Side-chain chemistry of a nanobody against Brassica napus ClpB4

The site on the mitochondrial-like chaperone ClpB4 of Brassica napus poses a mixed chemical problem: a binder must cover greasy side chains on helices and strands while accommodating the charged residues around them, many of them acidic. All structures and binding outcomes described here were predicted by computation, and none was measured.

Target sequence: MNCFQWVQMRRVKNRLEENKIKLEYTQEAVDHLAQLGFDPNNGARPVKRVIEKIVKKEIANKVLKGEFAADDTILLDVDQTSNELVIKKLESDAPVEEMAA

Starting nanobody: QVQLVESGGGLVQAGGSLRLSCAASGSTSSIYAMGWYRQAPGKQRELVATIRPLENTEYADSVKGRFTISRDNAKNTVYLQMNSLKPEDTAVYYCRHLIVRDGRRYEYWGQGTQVTVSS

In silico complex, binder last:
């Protein structure tokens, strides 16, 4: 994925950070987005449209449904079984590190 | 299940350069961050550089302009190019990967590689 694709993802990340939400993404997710945006007849930059359609709109929908809130981290990953892009909450807390729990 | 192997450390004169490499093997799906940390004798381990997908890099102020982190897109390998080395860069350098599994963050470390910068 090239510098143009970074700009589009950075815009999504920055917009989320304005609302106190972090965005993380795996290399598999980045590669999957590049694959979804590939069109042999349209060599232009279709990955921009995939990022806007899938990433931006799906994240916004999940925020509206209350799936994410301030201080959450959103994870963009690929489900190994379905080979589909997934958007979910990253559990940023390690397992209880102290035995107090 | 992830094994990280660092290489490229050694002894170098001040002003010199070294290139560190860290290769990951094992169950390495869903890596979302890679980085380098260093620890000098008697000091706490400190962040040197991190890289996330799409070349999203961050650097400690002490190394900005001198060190460059990079990655091989498909090989789960991260590099640290260290230029204009100073004696204060002397440390054991550790590679770290952040991996997600089942929605949970996991952190893996390499064994470390010694970098010694002589004046």
């Amino acid at each position: 994925m090239n510098c143009f694709q970074w700009v589009q993802m950075r815009r999504v990340k920055n917009r989320l950070e304005e609302n106190k939400i972090k965005l993380e993404y795996t290399q598999e997710a980045v590669d999957h987005l590049a694959q979804l945006g590939f069109d042999p007849n349209n060599g232009a930059r279709p990955v921009k449209r995939v990022i806007e359609k899938i990433v931006k709109k799906e994240i916004a929908n999940k925020v509206l449904k209350g799936e994410f809130a301030a201080d959450d981290t959103i994870l963009l990953d690929v489900d190994q079984t379905s080979n589909e892009l997934v958007i979910k909450k990253l559990e940023s807390d390690a397992p209880v590190e102290e035995m107090a729990a | 299940q992830v094994q990280l192997v660092e290489s490229g450390g050694g002894l170098v004169q001040a002003g010199g350069s070294l290139r560190l490499s860290c290769a990951a093997s094992g169950s390495t799906s869903s890596i979302y961050a890679m980085g380098w940390y260093r620890q000098a004798p008697g000091k706490q381990r400190e962040l040197v550089a991190t890289i996330r997908p799409l070349e999203n890099t961050e650097y400690a102020d002490s190394v900005k302009g001198r060190f460059t982190i990079s990655r091989d897109n498909a090989k789960n390998t991260v590099y640290l190019q260290m230029n204009s080395l100073k004696p204060e860069d002397t440390a054991v350098y550790y590679c770290r990967h952040l991996i997600v599994r089942d929605g949970r963050r996991y952190e893996y470390w390499g064994q470390g590689t010694q970098v010694t910068v002589s004046s």

Numbering is sequential along each chain rather than by an antibody scheme. Every substitution was in the nanobody, and each variant was compared with the current lead, initially the starting design.

The first variant was Ser29→Ile/Leu54→Trp/Asn56→Tyr/Gly103→Asp. Ser29 had grazed target Gln80, Leu54 had rested on target Met1, Trp6 and Val30, Asn56 on Trp6, and Gly103 had shared a backbone hydrogen bond with target Glu91. In silico, affinity declined sharply. No reliable pose emerged; two added aromatics may have crowded Trp6, though no substitution was isolated.

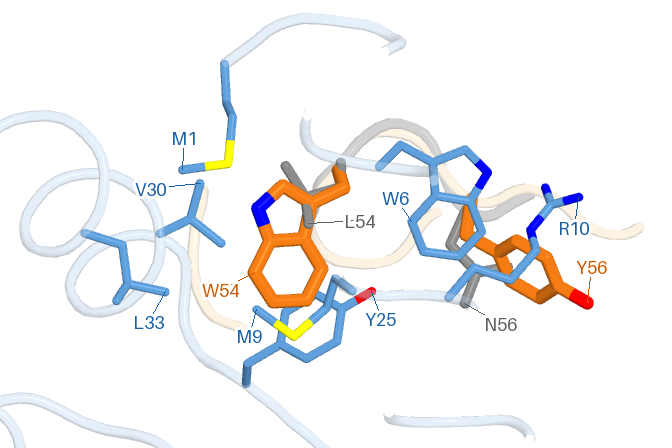
Leu54→Trp/Asn56→Tyr, overlaid on the earlier pose near target Met1, Trp6 and Val30, with old side chains gray, new ones orange and target residues blue. In every panel, a dashed line is a polar contact in that particular model; the text counts only contacts that most of the models share.

Ser30→Ile replaced a CDR1 residue that brushed target Thr26, Glu28 and Asp77. The predicted effect was strongly unfavorable, with no dependable placement. A branched hydrocarbon probably suited this polar, acidic spot poorly.

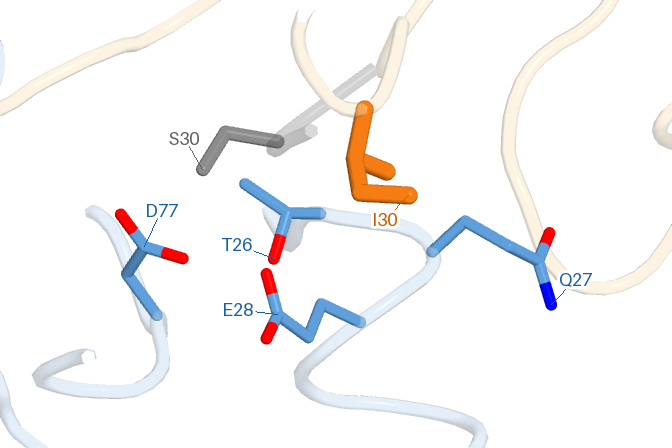
Ser30→Ile beside target Thr26, Glu28 and Asp77.

Tyr32→Ile removed a CDR1 ring lying against target Glu24, Thr26 and Leu90. The substitution was roughly neutral for predicted affinity and was not kept. Isoleucine still reached Glu24 and Thr26, suggesting that the ring and its Leu90 contact were dispensable.

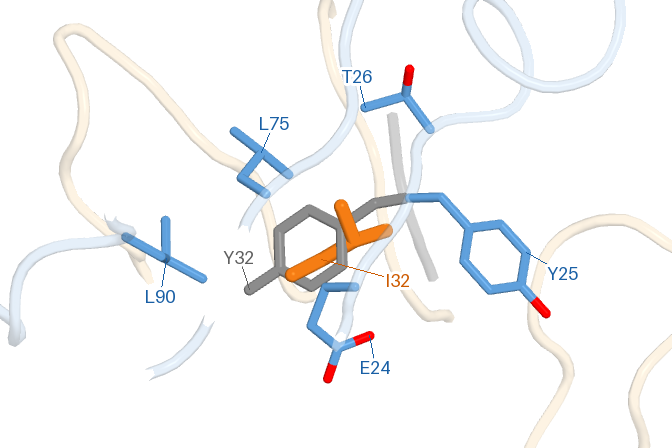
Tyr32→Ile beside target Glu24, Thr26 and Leu90.

Pro53→Asp altered a CDR2 residue seated on target Tyr25, Thr26 and Gln27. Modelled binding was severely impaired, and the pose became uncertain. Proline likely supplied both a fixed loop shape and a nonpolar face, neither of which aspartate offers.

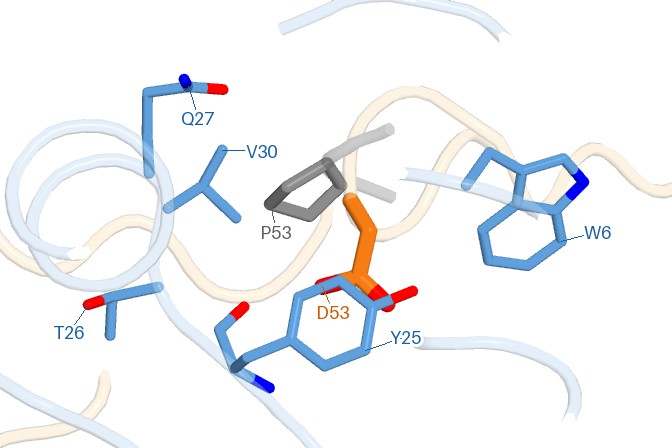
Pro53→Asp, overlaid on the earlier pose near target Tyr25, Thr26 and Gln27.

In Ser30→Asp/Leu54→Ile/Arg104→Trp/Arg105→Lys, the two CDR3 arginines had only skimmed the target's Leu90 to Asp93 stretch, while Ser30 had bordered acidic residues and Leu54 had covered target Trp6. Computed affinity fell steeply, leaving no credible complex. A net loss of positive charge against an acidic surface may have contributed.

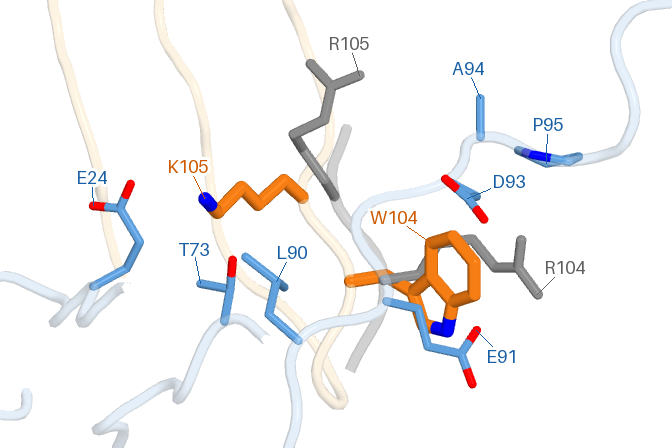
Arg104→Trp/Arg105→Lys, overlaid on the earlier pose near target Leu90, Glu91 and Asp93.

Tyr32→Phe/Pro53→Leu/Leu54→Ile changed three residues that together covered target Glu24 to Gln27 and Trp6. The combination was predicted to be highly unfavorable and gave no settled pose. Since position 32 had tolerated isoleucine, the CDR2 pair seemed the likelier cause.

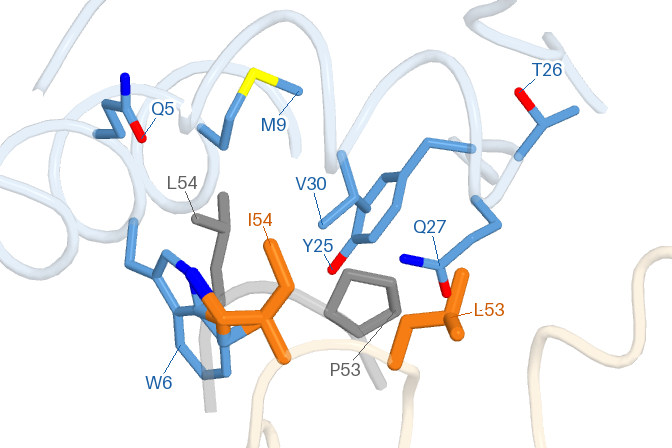
Pro53→Leu/Leu54→Ile beside target Trp6, Tyr25 and Val30.

Gly103→Leu added a side chain where CDR3 hydrogen-bonded to the backbone of target Glu91. The substitution enhanced predicted affinity, and this variant became the current lead. Leucine kept that bond and leaned on target Lys88, probably using its hydrocarbon stem. Nanobody Leu98 gained target Pro95, and Arg104 gained Glu91 and Val96, while Tyr32 lost Leu90 and Leu54 lost Met1.

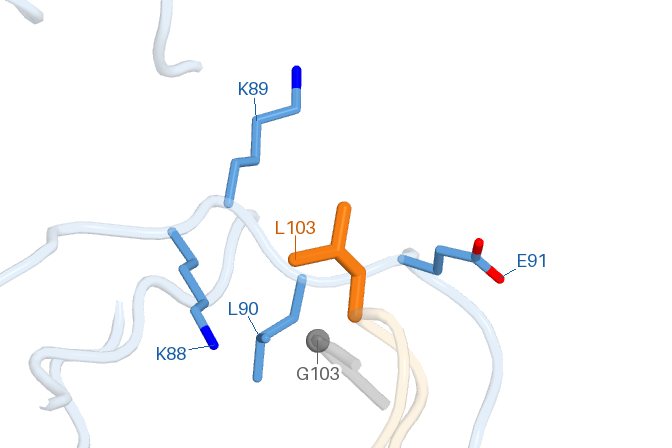
Gly103→Leu beside target Lys88 and Glu91.

Leu54→Arg changed a residue now nestled among target Trp6, Met9, Tyr25 and Val30. Modelled binding was badly impaired, with no trustworthy pose. This hydrophobic patch presumably could not accommodate a long, charged side chain.

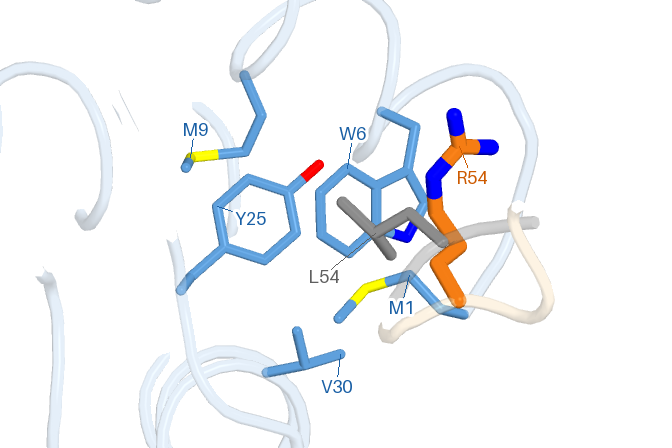
Leu54→Arg among target Trp6, Met9, Tyr25 and Val30.

Next came Ser30→Gly/Glu55→Asp/Asn56→Glu/Val100→Ala. Ser30 had hydrogen-bonded to target Asp77, Glu55 had no lasting partner, Asn56 had grazed target Lys13 and Tyr25, and Val100 had touched target Leu75 and Leu90. In silico, affinity improved, and all four were carried forward.

Glu56 lay on target Trp6, formed a salt bridge with Lys13 and hydrogen-bonded to Tyr25. The Gly30 backbone bonded to target Glu28, Asp55 brushed Met1, and Ala100 retained Leu75. Nanobody Ile31 gained a backbone bond with target Gln27 and Pro53 reached Val30, although CDR3 lost some contacts. Glu56 offered the most obvious chemical explanation, but its share could not be separated.

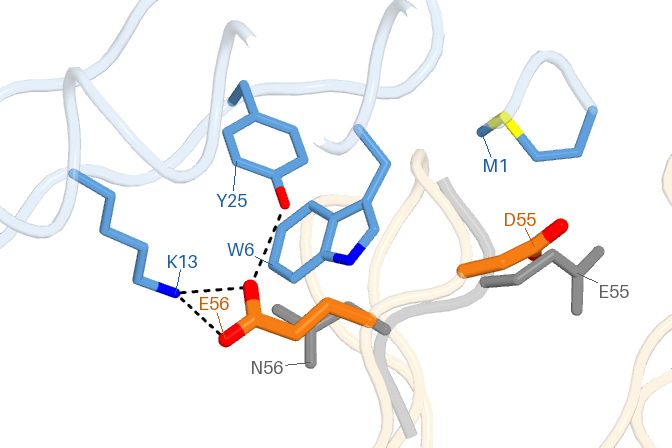
Glu55→Asp/Asn56→Glu beside target Met1, Trp6, Lys13 and Tyr25.

Gly30→Ser/Asp55→Glu/Glu56→Thr restored two original residues, at positions touching target Glu28 and Met1, and replaced the partner of target Lys13. The computed effect was very unfavorable, and no firm pose remained. Threonine is short and uncharged, so losing the salt bridge was one plausible cause.

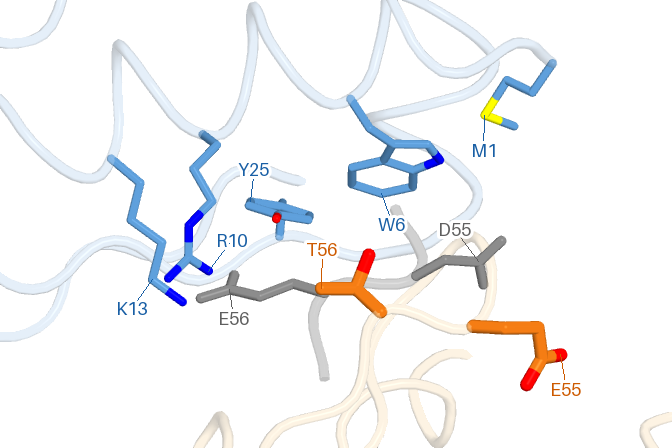
Asp55→Glu/Glu56→Thr beside target Trp6, Lys13 and Tyr25.

In Ile31→Pro/Asp55→Leu/Arg101→Tyr, Ile31 had made the backbone bond to target Gln27, Asp55 had brushed Met1, and Arg101 had no persistent contact. The substitutions greatly reduced predicted affinity, and docking was unreliable. Proline lacks an amide hydrogen and restricts the backbone, which may have disrupted the Gln27 pairing.

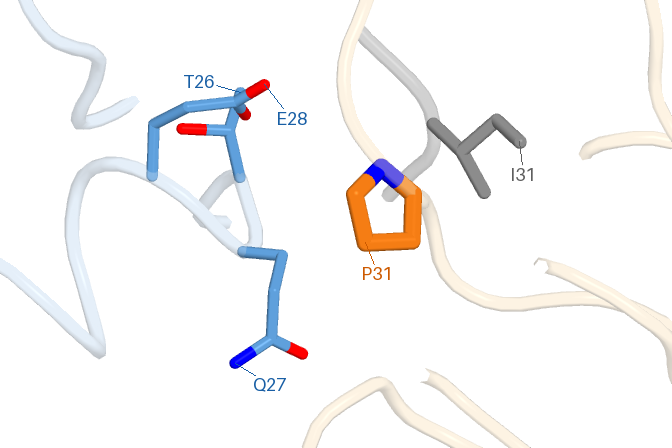
Ile31→Pro beside target Thr26, Gln27 and Glu28.

Thr28→Ile/Ser29→Thr/Ile99→Thr involved peripheral residues, of which only Ser29 even grazed the target, at Glu28. Modelled binding was improved, making this the current lead. Ile28 and Thr29 touched target Glu28 lightly, and Thr99 had no stable partner, so their own contacts did not explain the gain. Elsewhere, nanobody Gln1 met target Ala101, Tyr106 lay against target Glu98, and Glu107 bonded to that residue's backbone, hinting at an indirect effect on loop position.

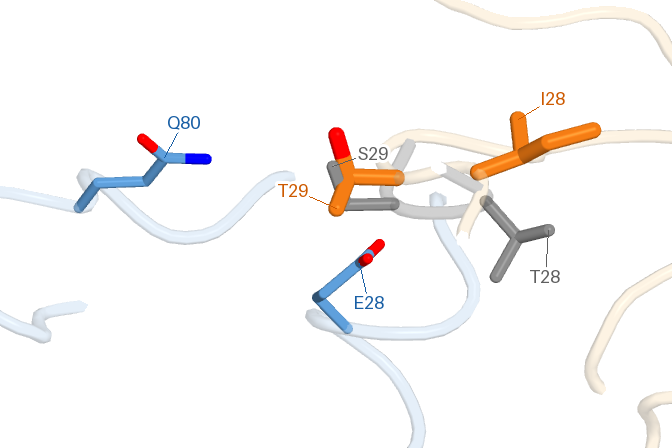
Thr28→Ile/Ser29→Thr beside target Glu28 and Gln80.

Pro53→Arg/Leu98→Pro/Arg101→Gln/Arg105→Tyr altered both ends of the interface. Pro53 had covered target Tyr25 to Gln27 and Val30, Leu98 had touched target Pro95, and Arg101 now paired with target Glu98. Arg105 had lain on target Leu90 and Pro95, hydrogen-bonding to Thr73 and the backbones of Glu91 and Val96. In silico, affinity dropped far below the current lead's. No convincing pose survived, and too many contacts were at stake to assign a cause.

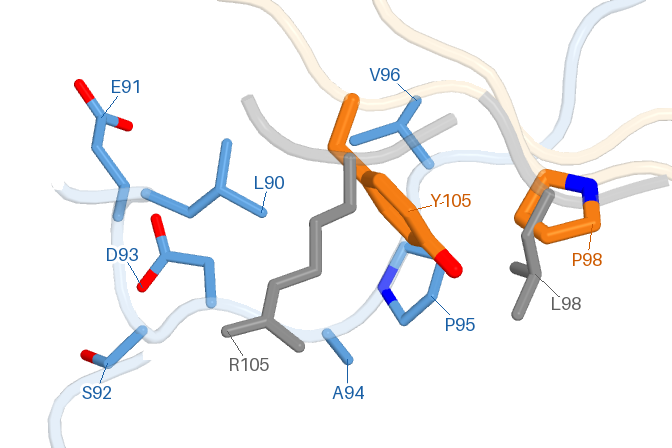
Leu98→Pro/Arg105→Tyr, overlaid on the earlier pose near target Leu90, Glu91, Pro95 and Val96.

In Tyr32→Leu/Arg104→Lys/Tyr106→Arg, Tyr32 had rested on target Glu24, Arg104 had formed a salt bridge with Glu91, and Tyr106 had covered Val96 and Glu98. The predicted effect was markedly unfavorable. The nanobody shifted, none of the new residues held a contact, and Gln1, Leu98 and Arg101 lost theirs. Added positive charge apparently could not replace the fit of the original side chains.

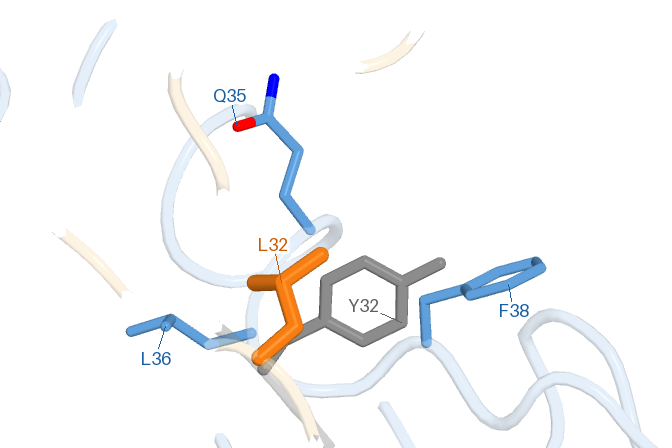
Tyr32→Leu, with the earlier nanobody overlaid on the new pose, near target Gln35, Leu36 and Phe38.

Pro53→Leu/Arg101→Lys/Leu103→Ser/Tyr106→Ala replaced the proline on target Tyr25 and the CDR3 partners of target Glu98, Lys88 and Val96. The substitutions sharply reduced computed affinity and left the pose unresolved. Serine and alanine gave up packing surface, though changing the proline might have been enough.

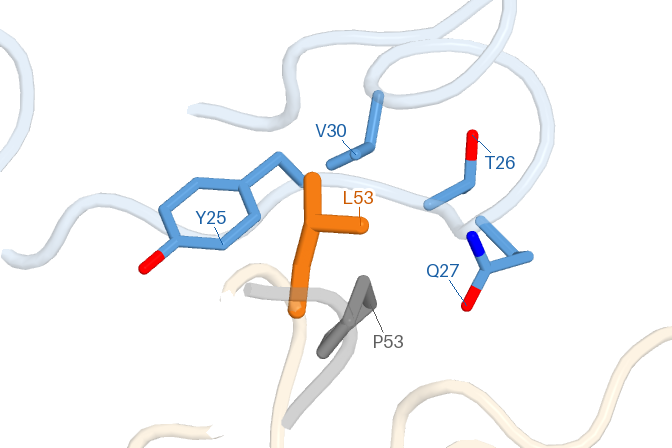
Pro53→Leu, overlaid on the earlier pose near target Tyr25, Gln27 and Val30.

Arg104→Phe exchanged a side chain that both lay along target Glu91 and paired with its charge. Predicted binding was heavily impaired, with no reliable complex. Phenylalanine cannot form that salt bridge and probably sat poorly beside the acidic loop.

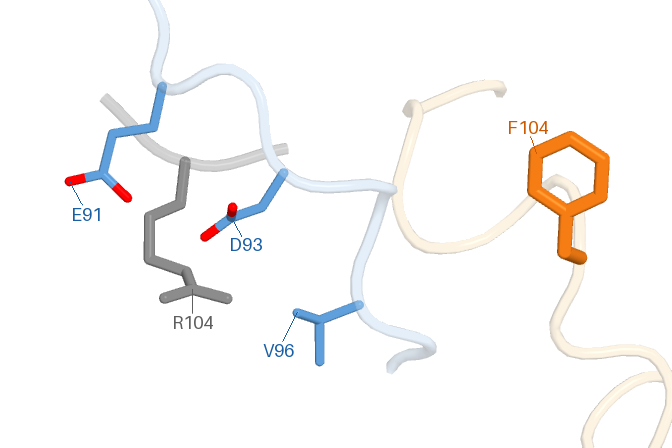
Arg104→Phe, overlaid on the earlier pose near target Glu91, Asp93 and Val96.

Ile31→Pro/Glu56→Thr/Arg101→Tyr/Glu107→Asp changed the partners of target Gln27, Lys13 and Glu98, along with Glu107. That residue had lain on target Pro95 and the like-charged Glu97, with backbone bonds to Val96 and Glu98. In silico, affinity declined steeply and no secure pose was found. Losing two salt bridges may have sufficed, so Glu107→Asp could not be judged separately.

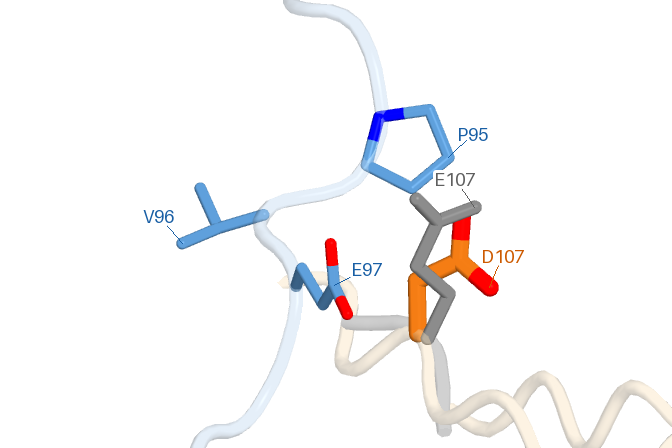
Glu107→Asp, overlaid on the earlier pose near target Pro95, Val96 and Glu97.

The best design overall carried Thr28→Ile/Ser29→Thr/Ser30→Gly/Glu55→Asp/Asn56→Glu/Ile99→Thr/Val100→Ala/Gly103→Leu. It was predicted to bind far better than the starting nanobody, with a confidently modelled interface.

Final nanobody: QVQLVESGGGLVQAGGSLRLSCAASGSITGIYAMGWYRQAPGKQRELVATIRPLDETEYADSVKGRFTISRDNAKNTVYLQMNSLKPEDTAVYYCRHLTARDLRRYEYWGQGTQVTVSS

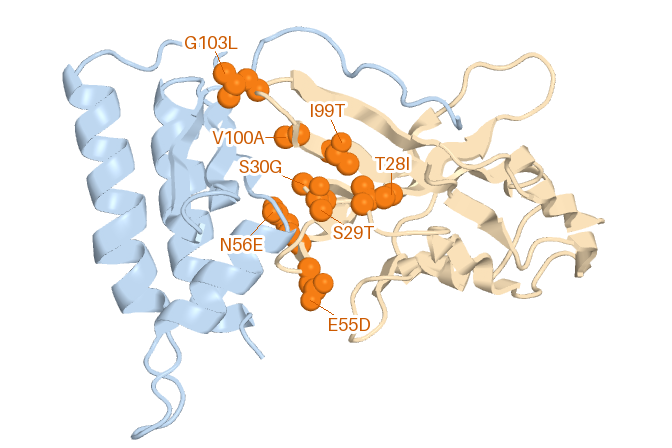
The final complex, with the target pale blue, the nanobody pale orange and side chains that differ from the start as orange spheres.

Taken together, the predictions favored a binder that held two regions. At the first, nanobody Pro53 and Leu54 supplied compact nonpolar surfaces for target Trp6, Met9, Tyr25 and Val30, with Glu56 reaching target Lys13. Nanobody Arg52 and Arg71 engaged target Glu24 and Gln27, although neither was varied. A small residue suited position 30, where the CDR1 backbone approached target Gln27 and Glu28, while position 32 accepted isoleucine.

At the second region, the predictions favored leucine at nanobody position 103 against target Lys88 and arginine at 104 against target Glu91. Nanobody Arg101, Arg105, Tyr106 and Glu107 held the target's tail through charge pairing, packing and backbone bonds, but were changed only in combinations. The clearest things to avoid were isoleucine at nanobody position 30, aspartate at 53, arginine at 54 and phenylalanine at 104, each of which alone greatly weakened predicted binding.